# Nanobody variants against a Vibrionaceae head decoration protein

The target is a head decoration protein from Vibrionaceae, possibly a single domain of it.

Target sequence: MASVTSEERNIESGIIFGMICDDAIIASGAGAVEELTVLAYDAANKKYIPCDPTADPSDPASEPSCLVALGGAVDATSEDKYTRVIIQCEVDESRIVLAAGAADDVRVALREKGIILRKAVDDRV

Starting nanobody, numbered sequentially along the chain: QLQLVESGGGLVQAGGSMRLSCAASYGIGYLTVGWHRQAPGKQRELVAKIEREETYYADSVKGRFTISRDNTKNTVYLQMNSLKVEDTAVYYCAARFADREWSYWGQGTQVTVSS

Predicted starting complex, target first:
Amino acid sequence: MASVTSEERNIESGIIFGMICDDAIIASGAGAVEELTVLAYDAANKKYIPCDPTADPSDPASEPSCLVALGGAVDATSEDKYTRVIIQCEVDESRIVLAAGAADDVRVALREKGIILRKAVDDRV
Amino acid sequence: QLQLVESGGGLVQAGGSMRLSCAASYGIGYLTVGWHRQAPGKQRELVAKIEREETYYADSVKGRFTISRDNTKNTVYLQMNSLKVEDTAVYYCAARFADREWSYWGQGTQVTVSS
Repeated sequence: MASVTSEERNIESGIIFGMICDDAIIASGAGAVEELTVLAYDAANKKYIPCDPTADPSDPASEPSCLVALGGAVDATSEDKYTRVIIQCEVDESRIVLAAGAADDVRVALREKGIILRKAVDDRV
Repeated sequence: QLQLVESGGGLVQAGGSMRLSCAASYGIGYLTVGWHRQAPGKQRELVAKIEREETYYADSVKGRFTISRDNTKNTVYLQMNSLKVEDTAVYYCAARFADREWSYWGQGTQVTVSS
């Protein structure tokens, strides 16, 4: 008889399992950034920008790093914004937000970071 | 893919003014944006660029052209005043990360200055 852990909360949020967060700065000019937006890391400026996996490889936007945390939406149109990001979780892929591209474009890179994209709504157990 | 769409081009008399717009499909305020132009039979040249709030202008347009950015509309503008016949060209919006190669290009908008 297997037992279910308490980490299965927040199904309505799209988070299926686990959630480890960190503090982050969203770069000015990123615009309005919603929760569960895939972000890339601009290491030179130590700030996050929206991920576009179809971007030029020399553009740091091309490499996914994390997700905007639940409740972490900010409007970084005119200035840098502090928020929380998810660095590890299992999440319903239909809930992630991308500036361009699709879930399949970021699946492998996010998995390497500890972020697993699932179709949990479609995969009943 | 980032989409850049230019608009605002057309026919204008010498001495006139025109404003070009470059609309981006998402927020690109962290990128360098530049206006380039290519006249018939000539190579494409950078006319103006904006990186954050810093601007650059080619000598041939200094004092006549102004580049600006409105991040609320994901749009970069080129205000062109005191237009000359030699300003006639296809104008392209382009973007790049920092000082790398121009990686993102619009389709261009024609500006024709008549005497």

All structures and effects on binding described here come from calculation rather than experiment.

## Step 1: Y30H

Replacing Tyr30 in the binder's CDR1 with histidine greatly increases predicted affinity. The starting design has no reliable modelled placement, whereas in the variant His30 rests against target Ile49 and hydrogen bonds to target Asp59. A compact, polar ring plausibly suits this spot between an aliphatic side chain and a carboxylate. The variant becomes the working design.

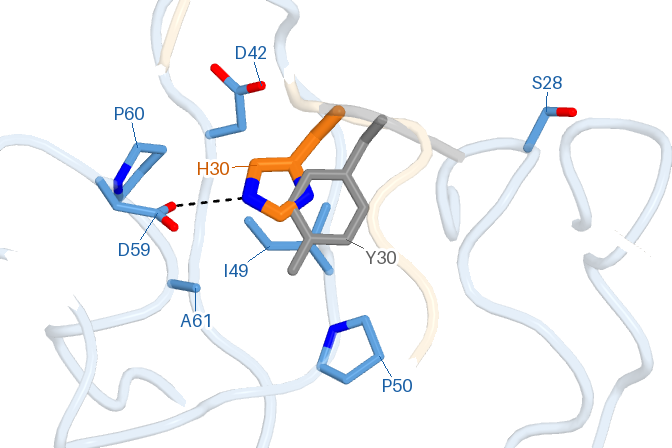
Y30H near target Ile49 and Asp59, with the old side chain in gray, the new one in orange and target residues in blue. In every panel, a dashed line is a polar contact in that particular model; the text follows the consensus of the predictions, so the two can differ.

## Step 2: F97L

F97L, in CDR3, is computed to be strongly unfavorable. Binder Phe97 lies against target Asp42 and Pro60, but with leucine the complex is no longer modelled with confidence. Leucine keeps the hydrophobicity, which suggests that the missing feature is the broad, flat ring. Phe97 stays.

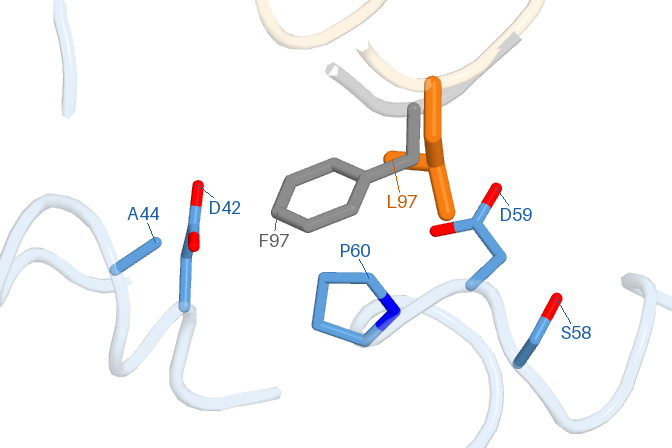
F97L beside target Asp42 and Pro60.

## Step 3: H30M

With H30M, the nanobody is a much poorer predicted binder. Its placement becomes uncertain, so no contacts can be assigned to Met30. Methionine could in principle cover target Ile49, but its side chain cannot donate the hydrogen bond that histidine offers target Asp59. His30 is retained.

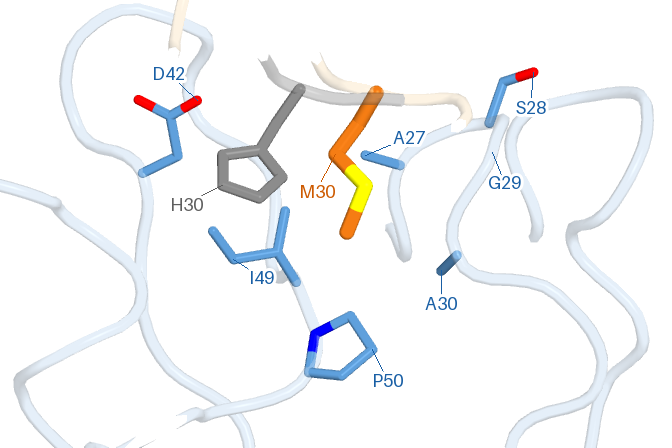
H30M with target Ser28, Asp42, Ile49 and Pro50.

## Step 4: L31V

The calculation strongly disfavors L31V in CDR1, and the change is dropped. Leucine and valine both only graze target Asp59, but elsewhere binder Tyr104 loses its packing against that residue. The effect may be indirect, with Leu31 supporting the arrangement of the binding loops in a way that the shorter, branched valine cannot.

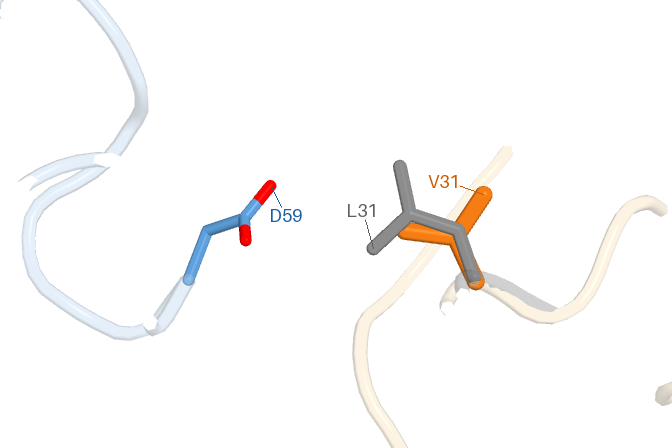
L31V and target Asp59.

## Step 5: F97I

Predicted affinity decreases sharply with F97I. The packing of binder Phe97 against target Asp42 and Pro60 gives way to a complex with no dependable geometry. Isoleucine thus behaves like leucine, strengthening the inference that this position needs an aromatic face. The working design is unchanged.

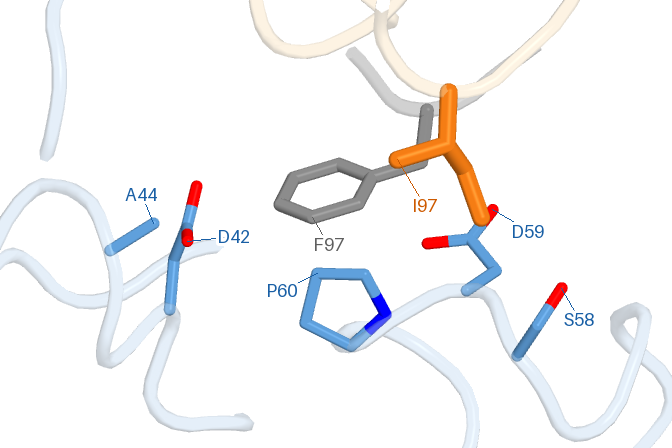
F97I near target Asp42, Ala44 and Pro60.

## Step 6: Y26H

Y26H, in CDR1, gives a far poorer predicted binder and is not kept. Binder Tyr26 hydrogen bonds to target Asp52 and packs against both Asp52 and Ala99, while the histidine variant cannot be placed reliably. Histidine is also an aromatic hydrogen bond donor, but it may be too short to span the same target residues.

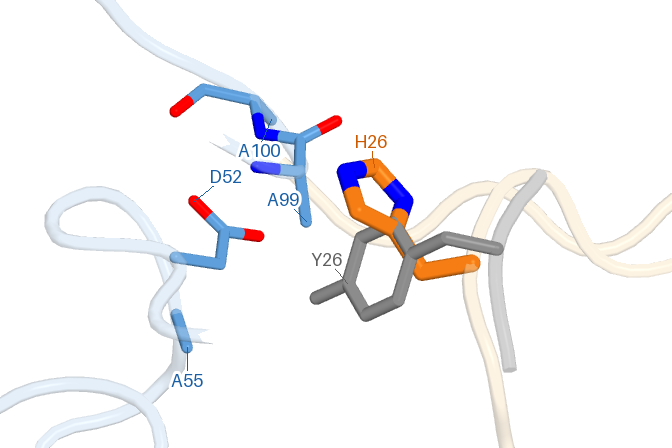
Y26H laid onto the earlier design's pose, with target Asp52 and Ala99.

## Step 7: Y26I

Y26I is strongly disfavored by the calculation, so Tyr26 remains. Again no trustworthy binding arrangement emerges. Isoleucine has neither a polar group for target Asp52 nor a long, flat surface to extend toward target Ala99, and either deficit could contribute.

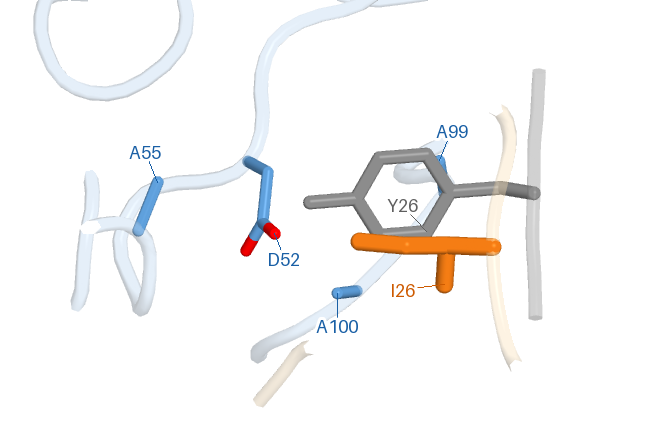
Y26I beside target Asp52, Ala55 and Ala99.

## Step 8: G27N

Introducing G27N in CDR1 causes a large decrease in predicted affinity. Binder Gly27 makes only glancing contact with target Gly29 and Ala30, and the asparagine variant has no well-defined position on the target. A side chain may crowd this approach or restrict a backbone shape that glycine allows. The change is discarded.

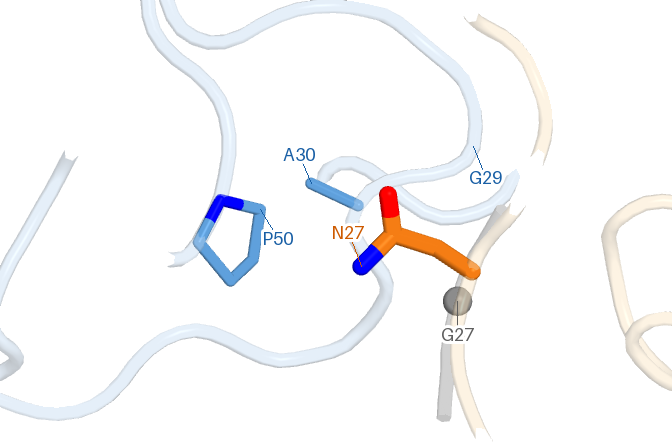
G27N near target Gly29, Ala30 and Pro50.

## Step 9: G27V

G27V is computed to be unfavorable, though less so than asparagine. Valine packs against target Gly29 and Ala30, which glycine only brushes. However, binder Tyr26 loses contact with target Ala99, and binder Asn71 loses both its packing against target Thr77 and its hydrogen bond to that residue's backbone. The added bulk appears to gain local contact by displacing other parts of the interface, and Gly27 stays.

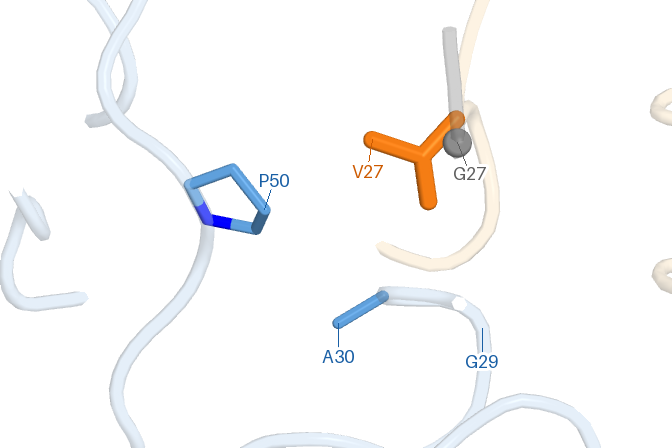
G27V with target Gly29 and Ala30.

## Step 10: F97Y

Predicted affinity increases with F97Y. Tyrosine preserves the ring packing against target Asp42 and Pro60 and adds a hydrogen bond to Asp42, which lies in a strand. The gain probably comes from giving that carboxylate a donor while keeping the aromatic shape. The working design now carries Y30H+F97Y.

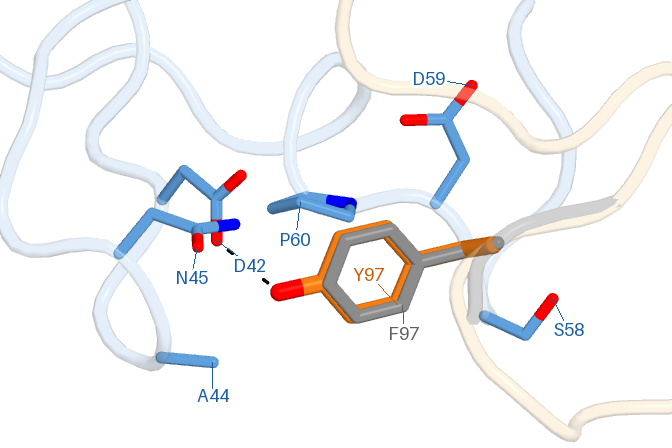
F97Y among target Asp42, Ala44, Asn45 and Pro60.

## Step 11: Y104R

The CDR3 change Y104R makes a much poorer predicted binder. Binder Tyr104 packs against target Asp56 and Asp59, hydrogen bonding to Asp59 and to the backbone of Asp56. Arginine replaces all of this with a hydrogen bond to the backbone of target Thr54. Binder Ser103 also loses contact with Asp56, although binder Tyr97 gains packing against Asp59. Positive charge seems not to compensate for the ring's fit on this acidic loop, and Tyr104 is kept.

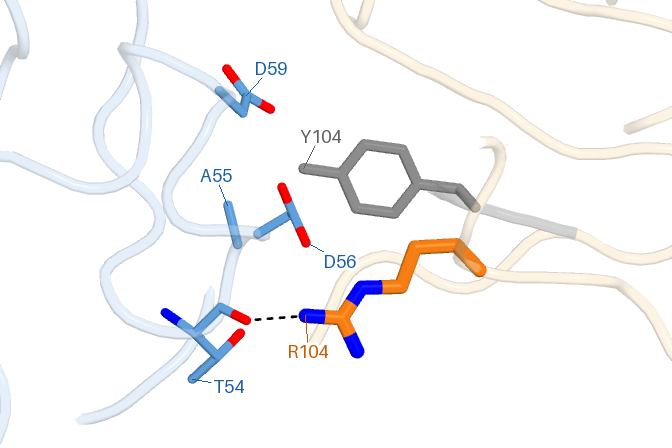
Y104R near target Thr54, Asp56 and Asp59.

## Step 12: R100T

R100T, in CDR3, leaves predicted affinity essentially unchanged. Threonine sits against target Ser58 as arginine does, and binder Tyr97 picks up contact with target Asp59. Neither the length nor the charge of arginine appears essential here. With no clear advantage to the change, the working design keeps Arg100.

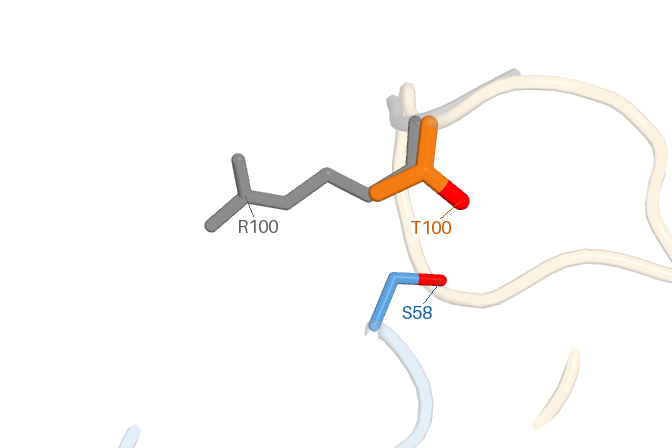
R100T and target Ser58.

## Step 13: Y97Q

The calculation heavily disfavors Y97Q. Where binder Tyr97 engages target Asp42 and Pro60, glutamine yields no credible docked structure. Its amide can donate hydrogen bonds, so that capacity is apparently insufficient without the ring. Tyr97 remains.

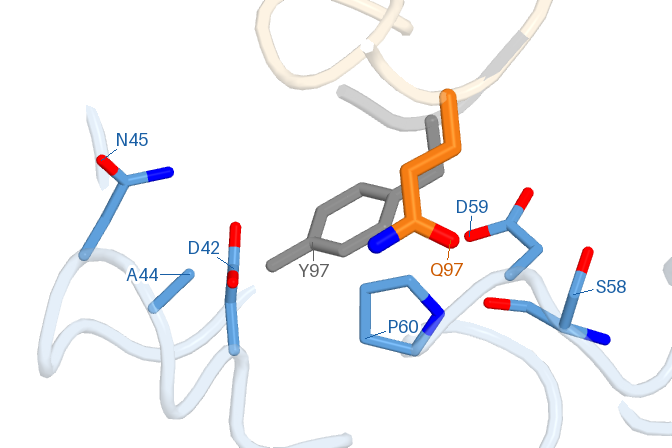
Y97Q beside target Asp42 and Pro60.

## Step 14: Y26R

Y26R decreases predicted affinity and is not adopted. Arginine still packs against target Asp52 and forms a salt bridge in place of tyrosine's hydrogen bond. The contact with target Ala99 disappears, however, as do those between binder Asn71 and target Thr77. Pairing charges carries a desolvation cost, and the salt bridge may return too little to offset these losses.

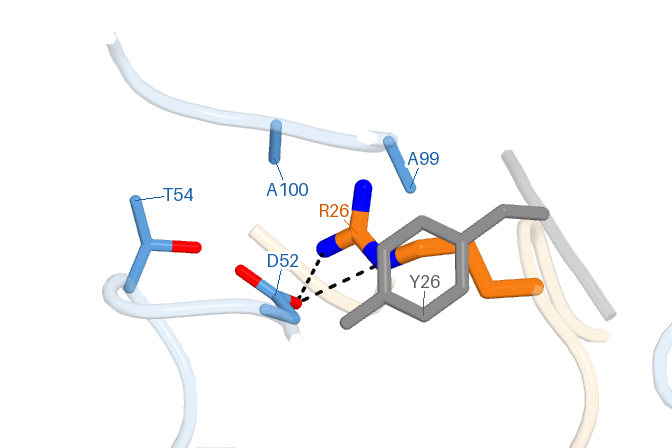
Y26R with target Asp52, Thr54 and Ala99.

## Step 15: I28T

I28T, in CDR1, produces a better predicted binder. Isoleucine and threonine both make only marginal contact with target Gly29, so the contacts do not explain the gain. One possibility is that a smaller, more polar residue suits a loop position so little buried by the target. The working design becomes I28T+Y30H+F97Y.

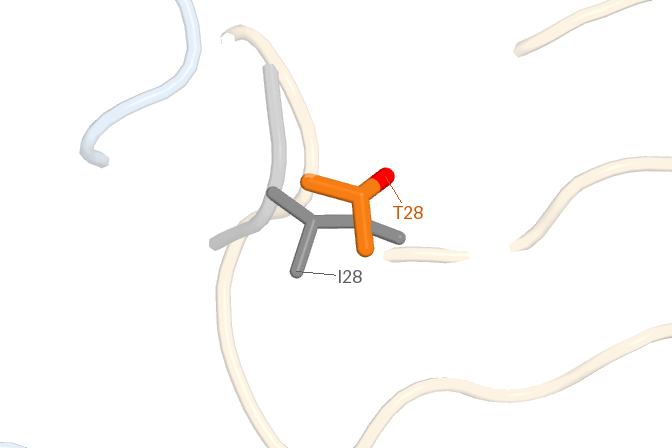
I28T, with no target residue close enough to be drawn.

## Step 16: Y26R with Thr28 present

Repeated on the new working design, Y26R is computed to be strongly unfavorable. Arginine again forms a salt bridge with target Asp52, but retains none of tyrosine's packing, and binder Gln1 loses its packing against target Thr54 and its hydrogen bond to that backbone. New contacts, from binder His30 to target Pro60 and from binder Tyr97 to the backbone of target Ala44, apparently do not compensate. Tyr26 is preferred in both backgrounds and stays.

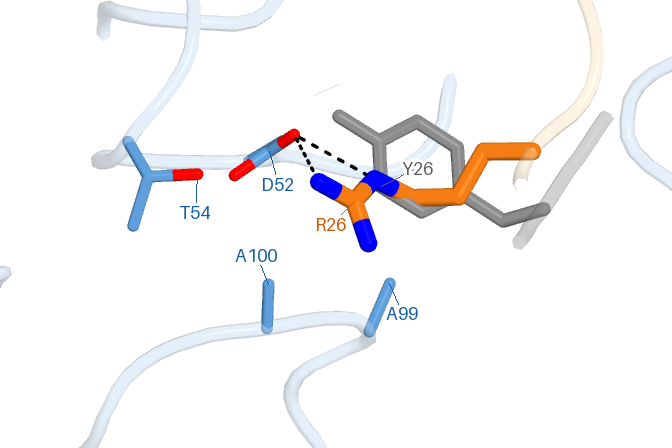
Y26R near target Asp52, Thr54, Ala99 and Ala100.

## Step 17: G29L

A large decrease in predicted affinity follows G29L in the binder's CDR1. The glycine lightly touches target Ser28 and Gly29, whereas leucine packs against Ser28, and binder His30 gains contact with target Pro60. Meanwhile, binder Gln1 and Asn71 lose their hydrogen bonds to the backbones of target Thr54 and Thr77, respectively, and binder Tyr26 leaves target Ala99. As at binder position 27, added bulk seems to shift the wider interface, and glycine is retained.

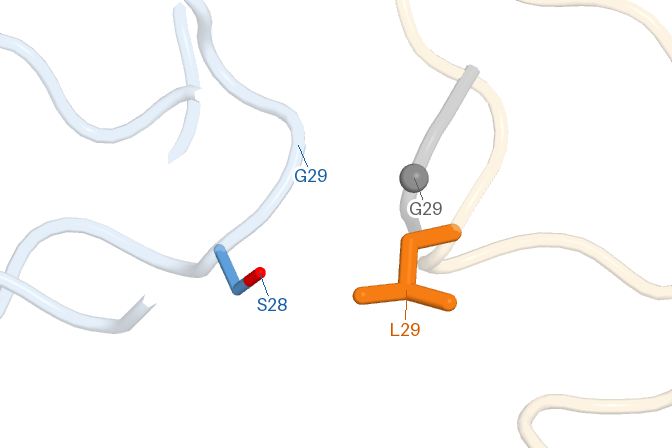
G29L in the binder, beside target Ser28 and Gly29.

## Step 18: Y97R

Y97R gives a far poorer predicted binder and is set aside. Arginine might be expected to pair with target Asp42, the hydrogen bond partner of Tyr97, yet the variant cannot be docked with any certainty. Every nonaromatic residue tried here has this result, consistent with a need for a ring against target Asp42 and Pro60.

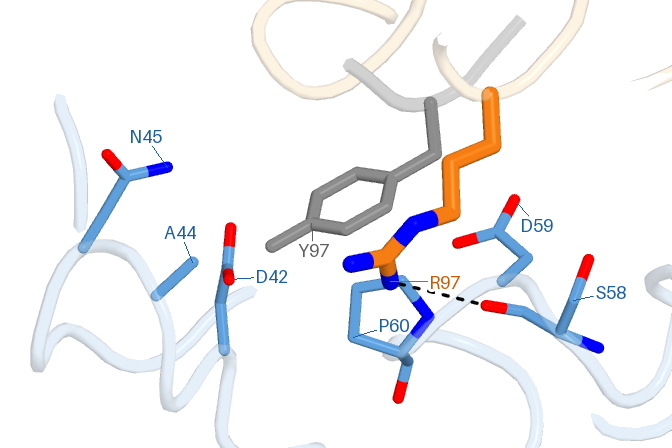
Y97R among target Asp42, Asp59 and Pro60.

## Step 19: S103Y

S103Y, in CDR3, is disfavored by the calculation, and Ser103 is kept. Both residues lie against target Asp56, so the contacts offer no clear explanation. The larger ring finds no additional partner and may simply be harder to accommodate.

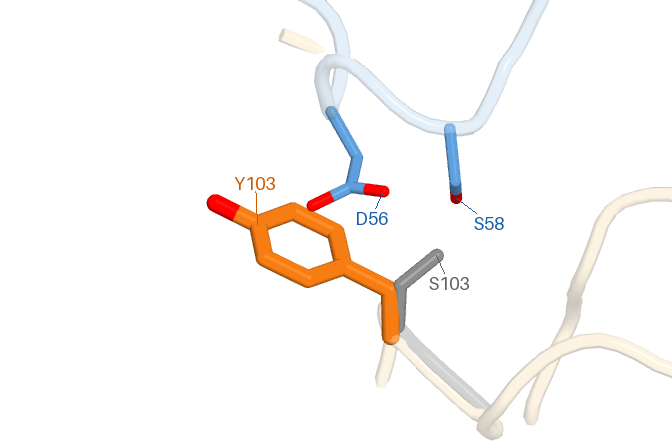
S103Y with target Asp56 and Ser58.

## Final design: I28T+Y30H+F97Y

The best design in the series carries I28T+Y30H+F97Y. It is a far better predicted binder than the start, and its interface is modelled with confidence.

Final sequence: QLQLVESGGGLVQAGGSMRLSCAASYGTGHLTVGWHRQAPGKQRELVAKIEREETYYADSVKGRFTISRDNTKNTVYLQMNSLKVEDTAVYYCAARYADREWSYWGQGTQVTVSS

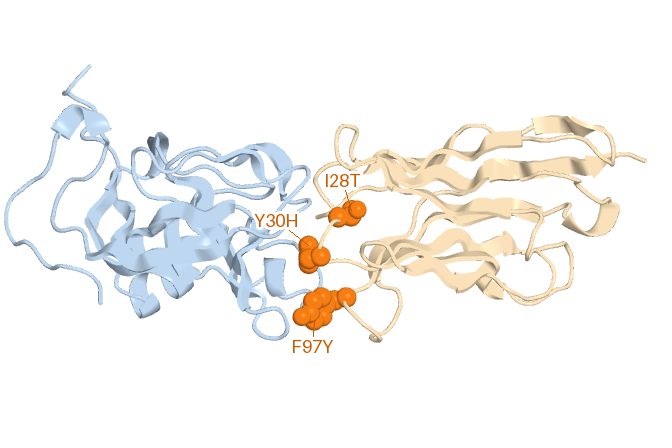
The whole final complex, with the target in pale blue, the binder in pale orange and the side chains changed by I28T+Y30H+F97Y as orange spheres.

On this aspartate-rich surface, the predictions favor aromatic side chains that both pack and donate hydrogen bonds. Binder Tyr26 pairs with target Asp52 and reaches Ala99, while binder His30 pairs with target Asp59 and rests on Ile49. In CDR3, Tyr97 engages target Asp42 and Pro60, and Tyr104 engages target Asp56 and Asp59. The framework adds contacts from Gln1 to target Thr54 and from Asn71 and Thr72 to target Thr77, although these positions are not varied.

Around this core, the calculations favor glycine at binder positions 27 and 29, threonine over isoleucine at 28, leucine over valine at 31 and serine over tyrosine at 103. Position 100 accepts either arginine or threonine. They disfavor adding bulk at the CDR1 glycines, shortening Tyr26 to histidine, enlarging His30 to tyrosine, and exchanging the interface rings for aliphatic or flexible side chains. Despite the site's negative charge, arginine at binder position 26, 97 or 104 decreases predicted affinity.